Q: What surface of the target does the binder cover?

A: It covers several strands and adjoining loops of a DUF2771 domain-containing protein from Actinomycetota, mainly using its fourth and fifth helices. All structures and binding changes here are computational predictions, not observations.

Q: The target is: MTPRRRLLAAAAATSAAAALLTGCEKPAPIVTVVSGGSSVYTEAAAFCFDEGQTLESGGCAQRATALTELPVRPGERIGIDVDGELADRGWQLVISDPADPQRTQASDTITDHYFPFTAPGIAPGGQLLLTVRTVNAESAPTGEWQFALVADS

The starting minibinder is: MSIKEFIESMSYAENVEYLLDKIDEGAPKEEIKEIFEETYKYLEEHSDNLEIIYKFRAGGHEYIYSDDPEDKRNAVKLLRSVLRMLRAQ

Computed backbone of the complex, before any changes:
Amino acid sequence: MTPRRRLLAAAAATSAAAALLTGCEKPAPIVTVVSGGSSVYTEAAAFCFDEGQTLESGGCAQRATALTELPVRPGERIGIDVDGELADRGWQLVISDPADPQRTQASDTITDHYFPFTAPGIAPGGQLLLTVRTVNAESAPTGEWQFALVADS
Amino acid sequence: MSIKEFIESMSYAENVEYLLDKIDEGAPKEEIKEIFEETYKYLEEHSDNLEIIYKFRAGGHEYIYSDDPEDKRNAVKLLRSVLRMLRAQ
């Protein structure tokens, strides 16, 4: 009896592992930021491939990633470039202060491939978090890409 | 010859240089967009260099979709950086 249960469990685990491997082969979309004739890109910190998923409901891809730093000067122009899949879903620009989360500002939903804006002021030695966030029709988060905006001396 | 066939008859560096030449000549936005989109399709489908692909996309989108002259100048710098990367391969 125990060997048959182990074999059935192994077969189920094999099927689950195959599904996980298949999911791991499709990369999440990336986000690129341009400023001053340079660019940096990052992979998703979290992304839901399936339309019915949200970051809260689980089952989405997640990665522990180091924040890509973007040095900015006051008044510098910043552009956000997204994959067509993100433009089709709709996305938001979120600027937040890790030291003061109540100072979070989010844009309306953006459906363009490209969105330019002016860099916020950042105190010397400080930083702000730039987040690109996808949402569903109910405004629930479905994907997240993050950069650290740091003061350029 | 279609724009697709023309783009595919050249190297990646020649394609990026052609786009930059058209920008320098002051070609109409719709012509620039057409060349960019076919070059991007070609790069995305055939190149394995993700940094070049994403830098080219972002530079092209910045040039085409921003109305700000500073953004357009920065986009040209970015596209010239892509050309230098391609020539350094």
């Amino acid at each position: 009896m125990t060997p048959r249960r182990r074999l059935l469990a192994a077969a189920a685990a094999t099927s689950a592992a195959a599904a996980l491997l298949t999911g791991c082969e499709k990369p999440a979309p990336i986000v690129t930021v341009v400023s001053g004739g340079s660019s940096v890109y990052t992979e998703a910190a979290a992304f839901c491939f399936d339309e019915g998923q949200t970051l809260e409901s689980g089952g989405c891809a997640q990665r522990a990633t180091a924040l890509t730093e973007l040095p900015v000067r006051p008044g510098e122009r910043i552009g956000i470039d997204v994959d067509g899949e993100l433009a089709d879903r709709g996305w938001q620009l979120v600027i937040s202060d890790p030291a003061d989360p109540q100072r979070t500002q989010a844009s309306d939903t953006i459906t363009d491939h490209y969105f330019p804006f002016t860099a916020p002021g950042i105190a010397p030695g400080g930083q702000l978090l730039l987040t690109v966030r996808t949402v569903n029709a109910e405004s629930a988060p479905t994907g997240e890409w993050q950069f650290a905006l740091v003061a350029d001396s | 010859m279609s724009i697709k066939e023309f783009i595919e008859s050249m190297s990646y560096a020649e394609n990026v240089e052609y786009l930059l030449d058209k920008i320098d000549e002051g070609a109409p936005k719709e012509e620039i967009k057409e060349i960019f989109e076919e070059t991007y399709k070609y790069l995305e489908e055939h190149s394995d260099n993700l940094e070049i692909i994403y830098k080219f996309r972002a530079g092209g989108h910045e040039y085409i979709y921003s109305d700000d002259p500073e953004d357009k100048r920065n986009a040209v710098k970015l596209l010239r950086s892509v050309l230098r990367m391609l020539r350094a391969q």

Each mutant alters the best binder so far, the baseline. Binder Ile53 has no steady target contact. What is the predicted consequence of Ile53Val?

A: Essentially none. Valine makes no steady contact either.

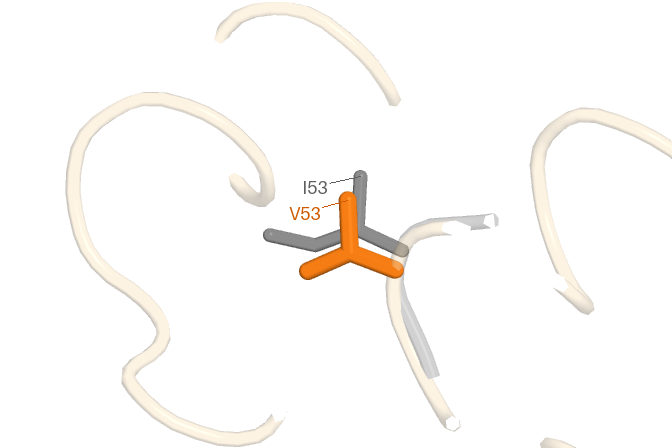
Ile53Val, with no target residue near enough to draw; close-ups show old side chains gray, new ones orange and target residues blue. Each close-up shows one of several predicted models, with close polar atoms joined by dashes; some don't hold up in repeat predictions, and the text doesn't count them.

Q: In helix four, Arg57 forms salt bridges with target Asp81 and Asp83, while Glu62 and Tyr65 contact target Tyr114. Is Arg57Ile/Glu62Pro/Tyr65His predicted to bind more tightly?

A: No, far more weakly. Ile57 cannot pair with the aspartates, and His65 only grazes target His113. Pro62 still meets target Tyr114 but may strain the helix. Any could contribute.

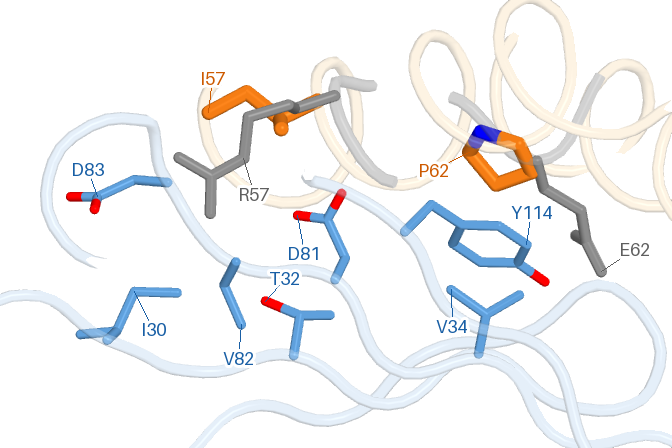
Arg57Ile and Glu62Pro with target Asp81, Asp83 and Tyr114.

Q: Ala58 rests against target Thr32 and Asp81, Glu62 hydrogen-bonds to target Tyr114, and loop residue Asp68 pairs with target Arg77. Is predicted binding up, down or flat for Ala58Tyr/Glu62Val/Asp68Glu?

A: Sharply down. Tyr58 reaches more of the target, but Val62 loses the hydrogen bond and Glu68 the salt bridge. The bulky ring may disturb the fit, though its effect is not isolated.

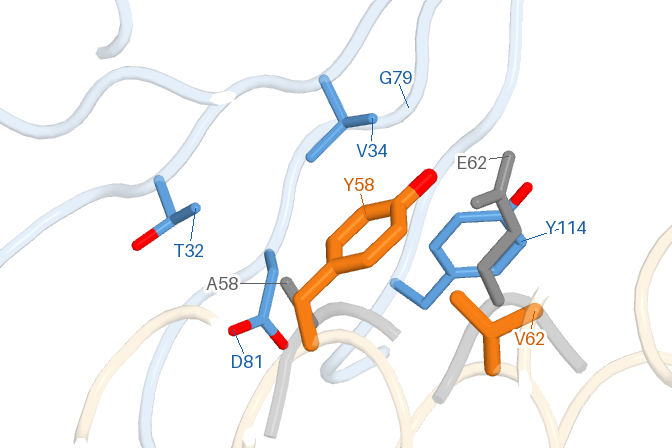
Ala58Tyr and Glu62Val with target Thr32, Val34, Asp81 and Tyr114.

Q: Glu70, in helix five, brushes target Arg77. What should Glu70Ile do to binding?

A: The prediction barely moves. Isoleucine is equally peripheral, so the charge seems dispensable.

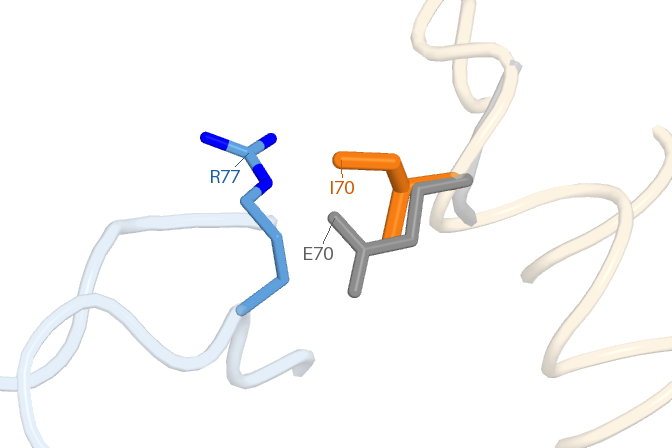
Glu70Ile beside target Arg77.

Q: His61 hydrogen-bonds to target Asp81 and lies against target His113 and Tyr114. Is His61Tyr expected to bind more tightly?

A: No, about the same. Tyr61 hydrogen-bonds to target His113 instead, perhaps an even trade.

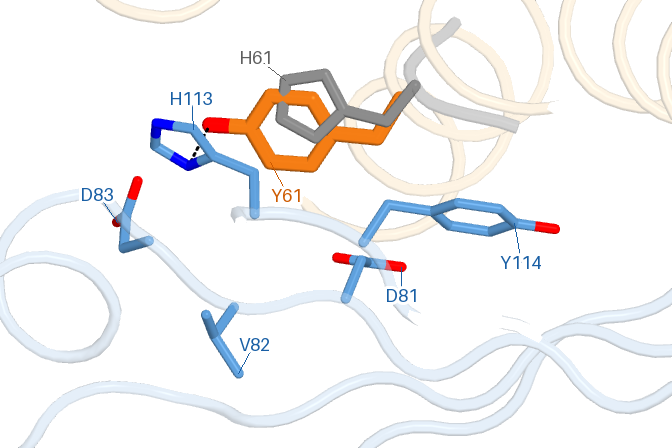
His61Tyr with target Asp81, His113 and Tyr114.

Q: Arg57 pairs with the target aspartates, Glu62 bonds to target Tyr114, and Leu78 covers target Val34 and Gly37 through Ser39. Up, down or flat for Arg57Phe/Glu62Lys/Leu78Glu?

A: Far down in the prediction, with no reliable placement of the binder. Losing arginine's charge pairing is a plausible cause among the three changes.

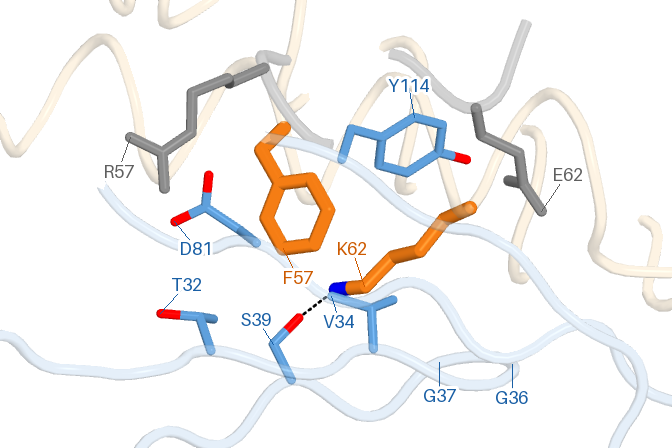
Arg57Phe and Glu62Lys with target Thr32, Asp81 and Tyr114.

Q: Glu51 skims target Tyr41, His61 bonds to target Asp81, and Glu70 brushes target Arg77. What follows from Glu51Arg/His61Leu/Glu70Asp?

A: Predicted binding weakens. Arg51 stays marginal and Asp70 has no steady contact. Leu61 still packs but cannot hydrogen-bond as histidine and tyrosine do, making it the likeliest cause.

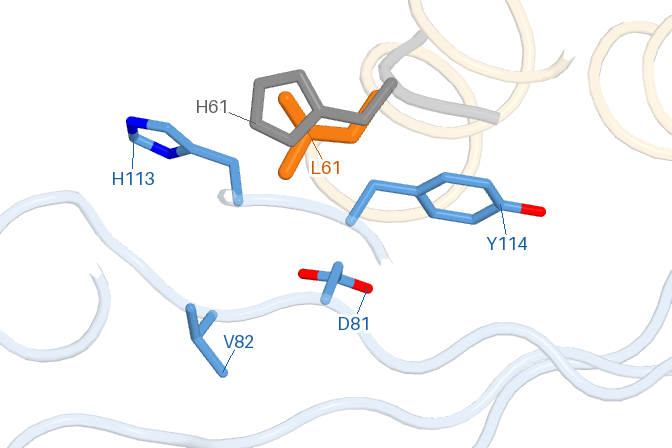
His61Leu with target Asp81, His113 and Tyr114.

Q: Tyr54 lies against target Ile30 and Tyr41, Arg57 pairs with the target aspartates, and Leu78 covers target Val34. Does Tyr54Glu/Arg57Gln/Leu78Ala bind more tightly?

A: No; predicted binding is much weaker, and the binder's position is uncertain. Removing a positive charge and adding a negative one near an acidic patch may be responsible.

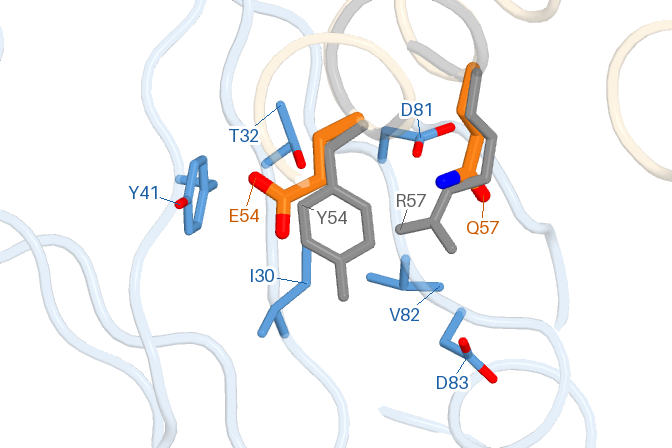
Arg57Gln and Tyr54Glu laid onto the baseline pose, with target Ile30, Tyr41, Asp81 and Asp83.

Q: Take Tyr54Gln alone, replacing that ring against target Ile30 and Tyr41. Up, down or flat?

A: Up, by prediction, and this becomes the baseline. Gln54 keeps both contacts and hydrogen-bonds to target Thr32. Binder Arg57 gains a bond to the backbone of target Ile30, though it loses the salt bridge to target Asp83. A slimmer, neutral polar side chain probably suits this partly polar spot.

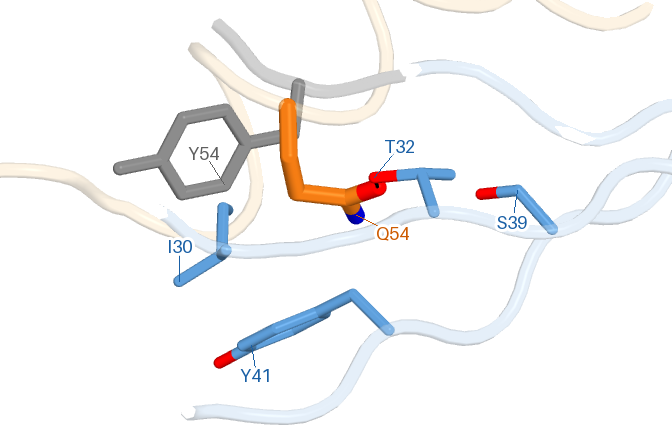
Tyr54Gln with target Ile30, Thr32 and Tyr41.

Q: Glu62 now simply leans on target Tyr114. What consequence does Glu62Asn have?

A: Binding is predicted to weaken. Asn62 gains a hydrogen bond to that tyrosine, while binder Asp71 loses one and binder Ser66 loses its contact there. The new bond may come at its neighbours' expense.

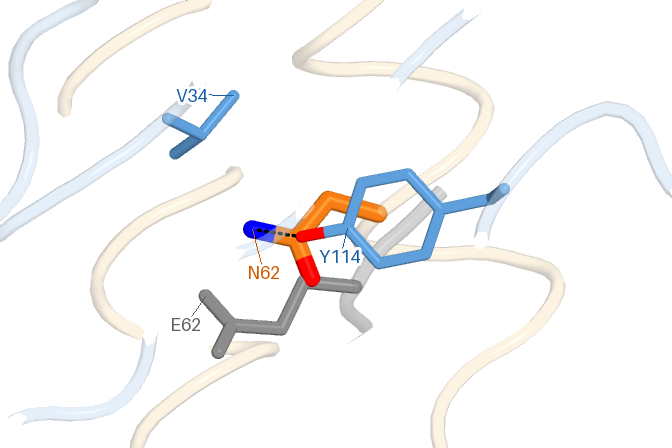
Glu62Asn with target Val34 and Tyr114.

Q: Arg57 engages target Asp81 and nearby backbone, Lys77 grazes target Gly37, and Leu78 covers target Val34. Does Arg57Ile/Lys77His/Leu78Gln bind more tightly?

A: No; modelled binding is far weaker, with no dependable pose. Isoleucine can supply neither arginine's charge nor its hydrogen bonds, a likely but not isolated cause.

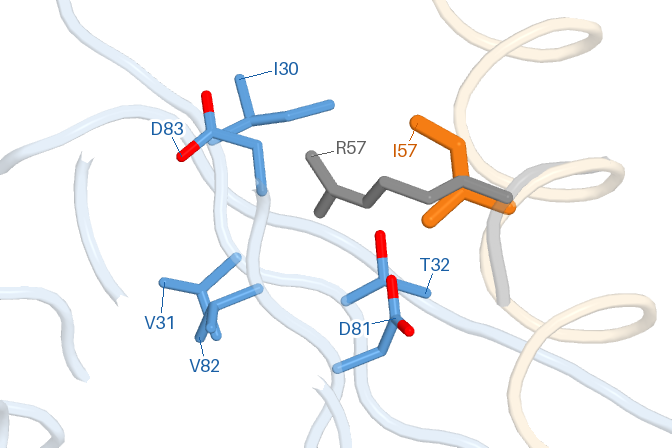
Arg57Ile laid onto the baseline pose, with target Ile30, Asp81 and Asp83.

Q: Asp68 forms a salt bridge with target Arg77. Up, down or flat for Asp68His?

A: Flat, as predicted. His68 touches the arginine without the bridge, suggesting that pairing adds little.

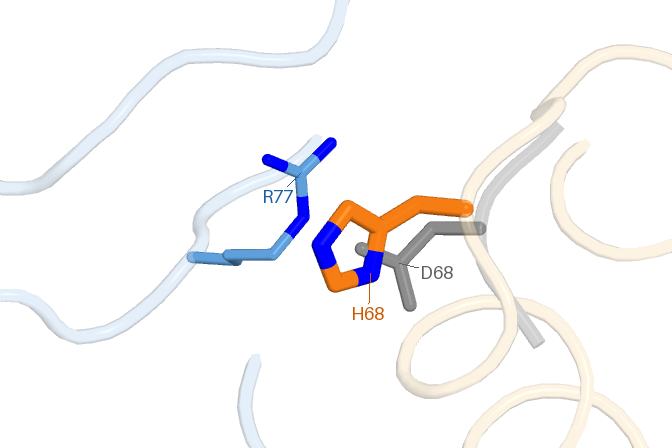
Asp68His beside target Arg77.

Q: Leu50 contacts target Ile30 and Tyr41, Tyr65 meets target Tyr114, and Leu78 covers target Val34 and Gly37 through Ser39. What does Leu50Met/Tyr65Ile/Leu78Asn do?

A: Predicted binding hardly changes. Met50 and Ile65 keep those partners, with Ile65 adding target Asp112. Asn78 retains only target Gly37 and Ser38, so leucine there appears optional.

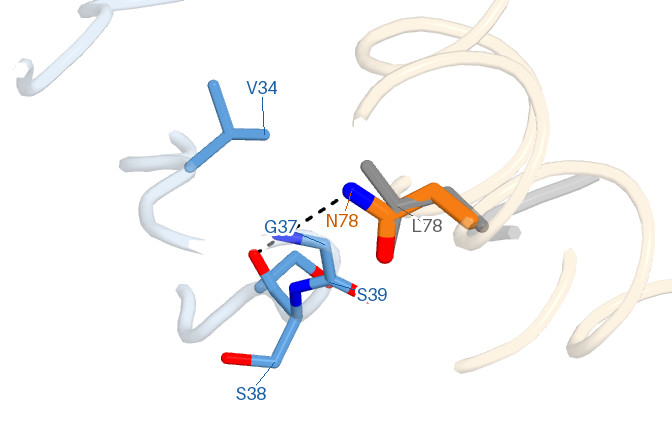
Leu78Asn with target Val34, Gly37, Ser38 and Ser39.

Q: Glu51 only skims target Tyr41. Does Glu51Ala bind more tightly?

A: No, computed binding is essentially unchanged. Alanine skims it too, so the longer side chain probably contributes little.

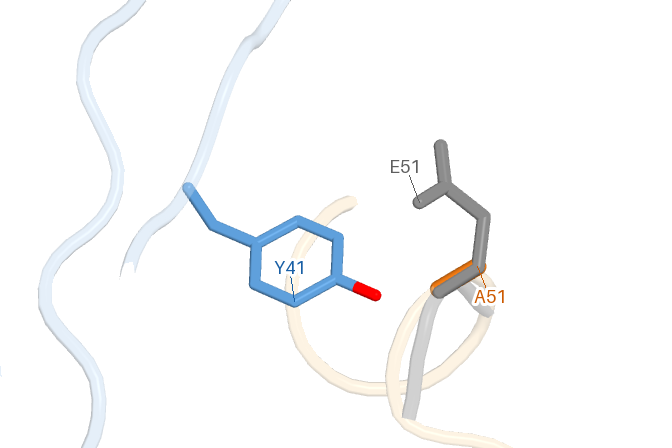
Glu51Ala beside target Tyr41.

Q: Tyr40, in helix three, grazes target Asp83, Leu50 contacts target Ile30 and Tyr41, and Asp68 pairs with target Arg77. Up, down or flat for Tyr40Arg/Leu50Val/Asp68His?

A: The prediction is flat. Arg40 finds no steady partner, Val50 keeps only target Tyr41, and His68 loses the bridge. Binder Arg57 also loses its backbone bond to target Ile30, apparently at little cost.

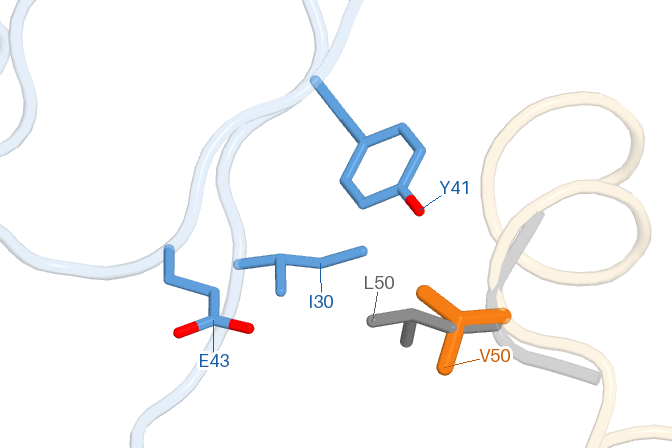
Leu50Val with target Ile30, Tyr41 and Glu43.

Q: His46, in helix three, has no steady target contact, Leu50 touches target Ile30 and Tyr41, and Glu62 leans on target Tyr114. What is the consequence of His46Tyr/Leu50Glu/Glu62Ala?

A: Predicted binding strengthens, giving a new baseline. Tyr46 reaches target Pro3, while Glu50 and Ala62 keep their predecessors' partners. The binder shifts, its Ala58 backbone bonding to target Asp81 and its His61 regaining target Tyr114. The ring against proline or the smaller residue at 62 may help, but no substitution can be credited alone.

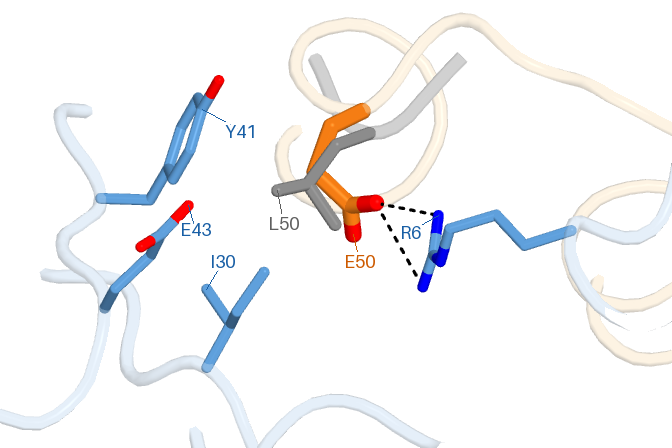
Leu50Glu with target Arg6, Ile30, Tyr41 and Glu43.

Q: Glu50 touches target Ile30 and Tyr41, Glu51 that same tyrosine, and Tyr65 now target His113. Does Glu50Thr/Glu51Asp/Tyr65Arg bind more tightly?

A: No, it is predicted to bind similarly. Thr50 and Asp51 keep target Tyr41, and Arg65 gains a salt bridge to target Asp112. Losing contact with target Ile30 may offset that.

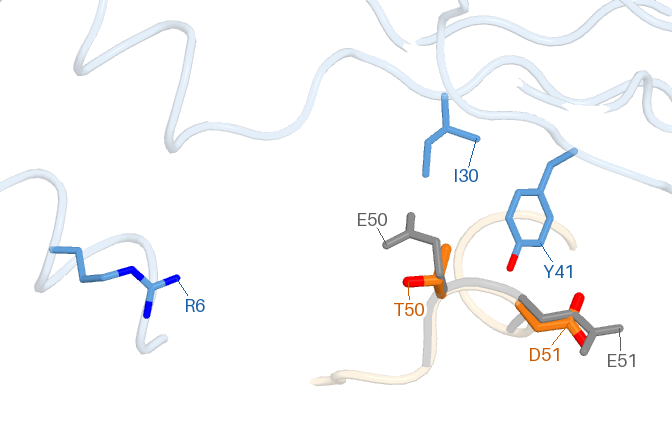
Glu50Thr and Glu51Asp with target Arg6, Ile30 and Tyr41.

Q: Which design is best overall?

A: The one carrying His46Tyr/Leu50Glu/Tyr54Gln/Glu62Ala, predicted to bind far better than the start, with a confidently modelled interface: MSIKEFIESMSYAENVEYLLDKIDEGAPKEEIKEIFEETYKYLEEYSDNEEIIQKFRAGGHAYIYSDDPEDKRNAVKLLRSVLRMLRAQ

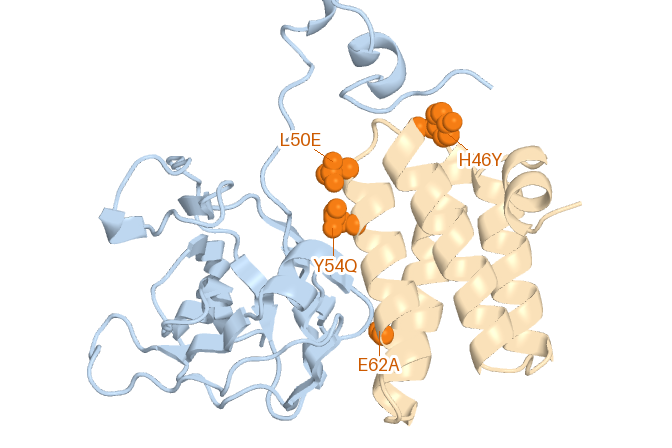
The final complex, target pale blue and binder pale orange, with side chains that differ from the start as orange spheres.

Q: What does this target want from a binder?

A: The predictions favor a helix that satisfies the polar groups around target Asp81 and Thr32. On the binder, that means arginine at 57 for charge pairing and backbone hydrogen bonds, glutamine at 54, a hydrogen-bonding ring at 61, and probably a small residue at 58. Tyr46, Glu50 and Ala62 are favored as a set. Helix five covers the target's Gly37 loop and Arg77, while binder positions 50, 51, 65, 68, 70 and 78 accept some variety.

The predictions argue against asparagine at 62 and against replacing Arg57: every mutant lacking that arginine fares far worse, though each has other substitutions too. Proline within helix four, bulk at 58 and leucine at 61 are suspect on similarly mixed evidence. An extra hydrogen bond or salt bridge does not by itself ensure better predicted binding.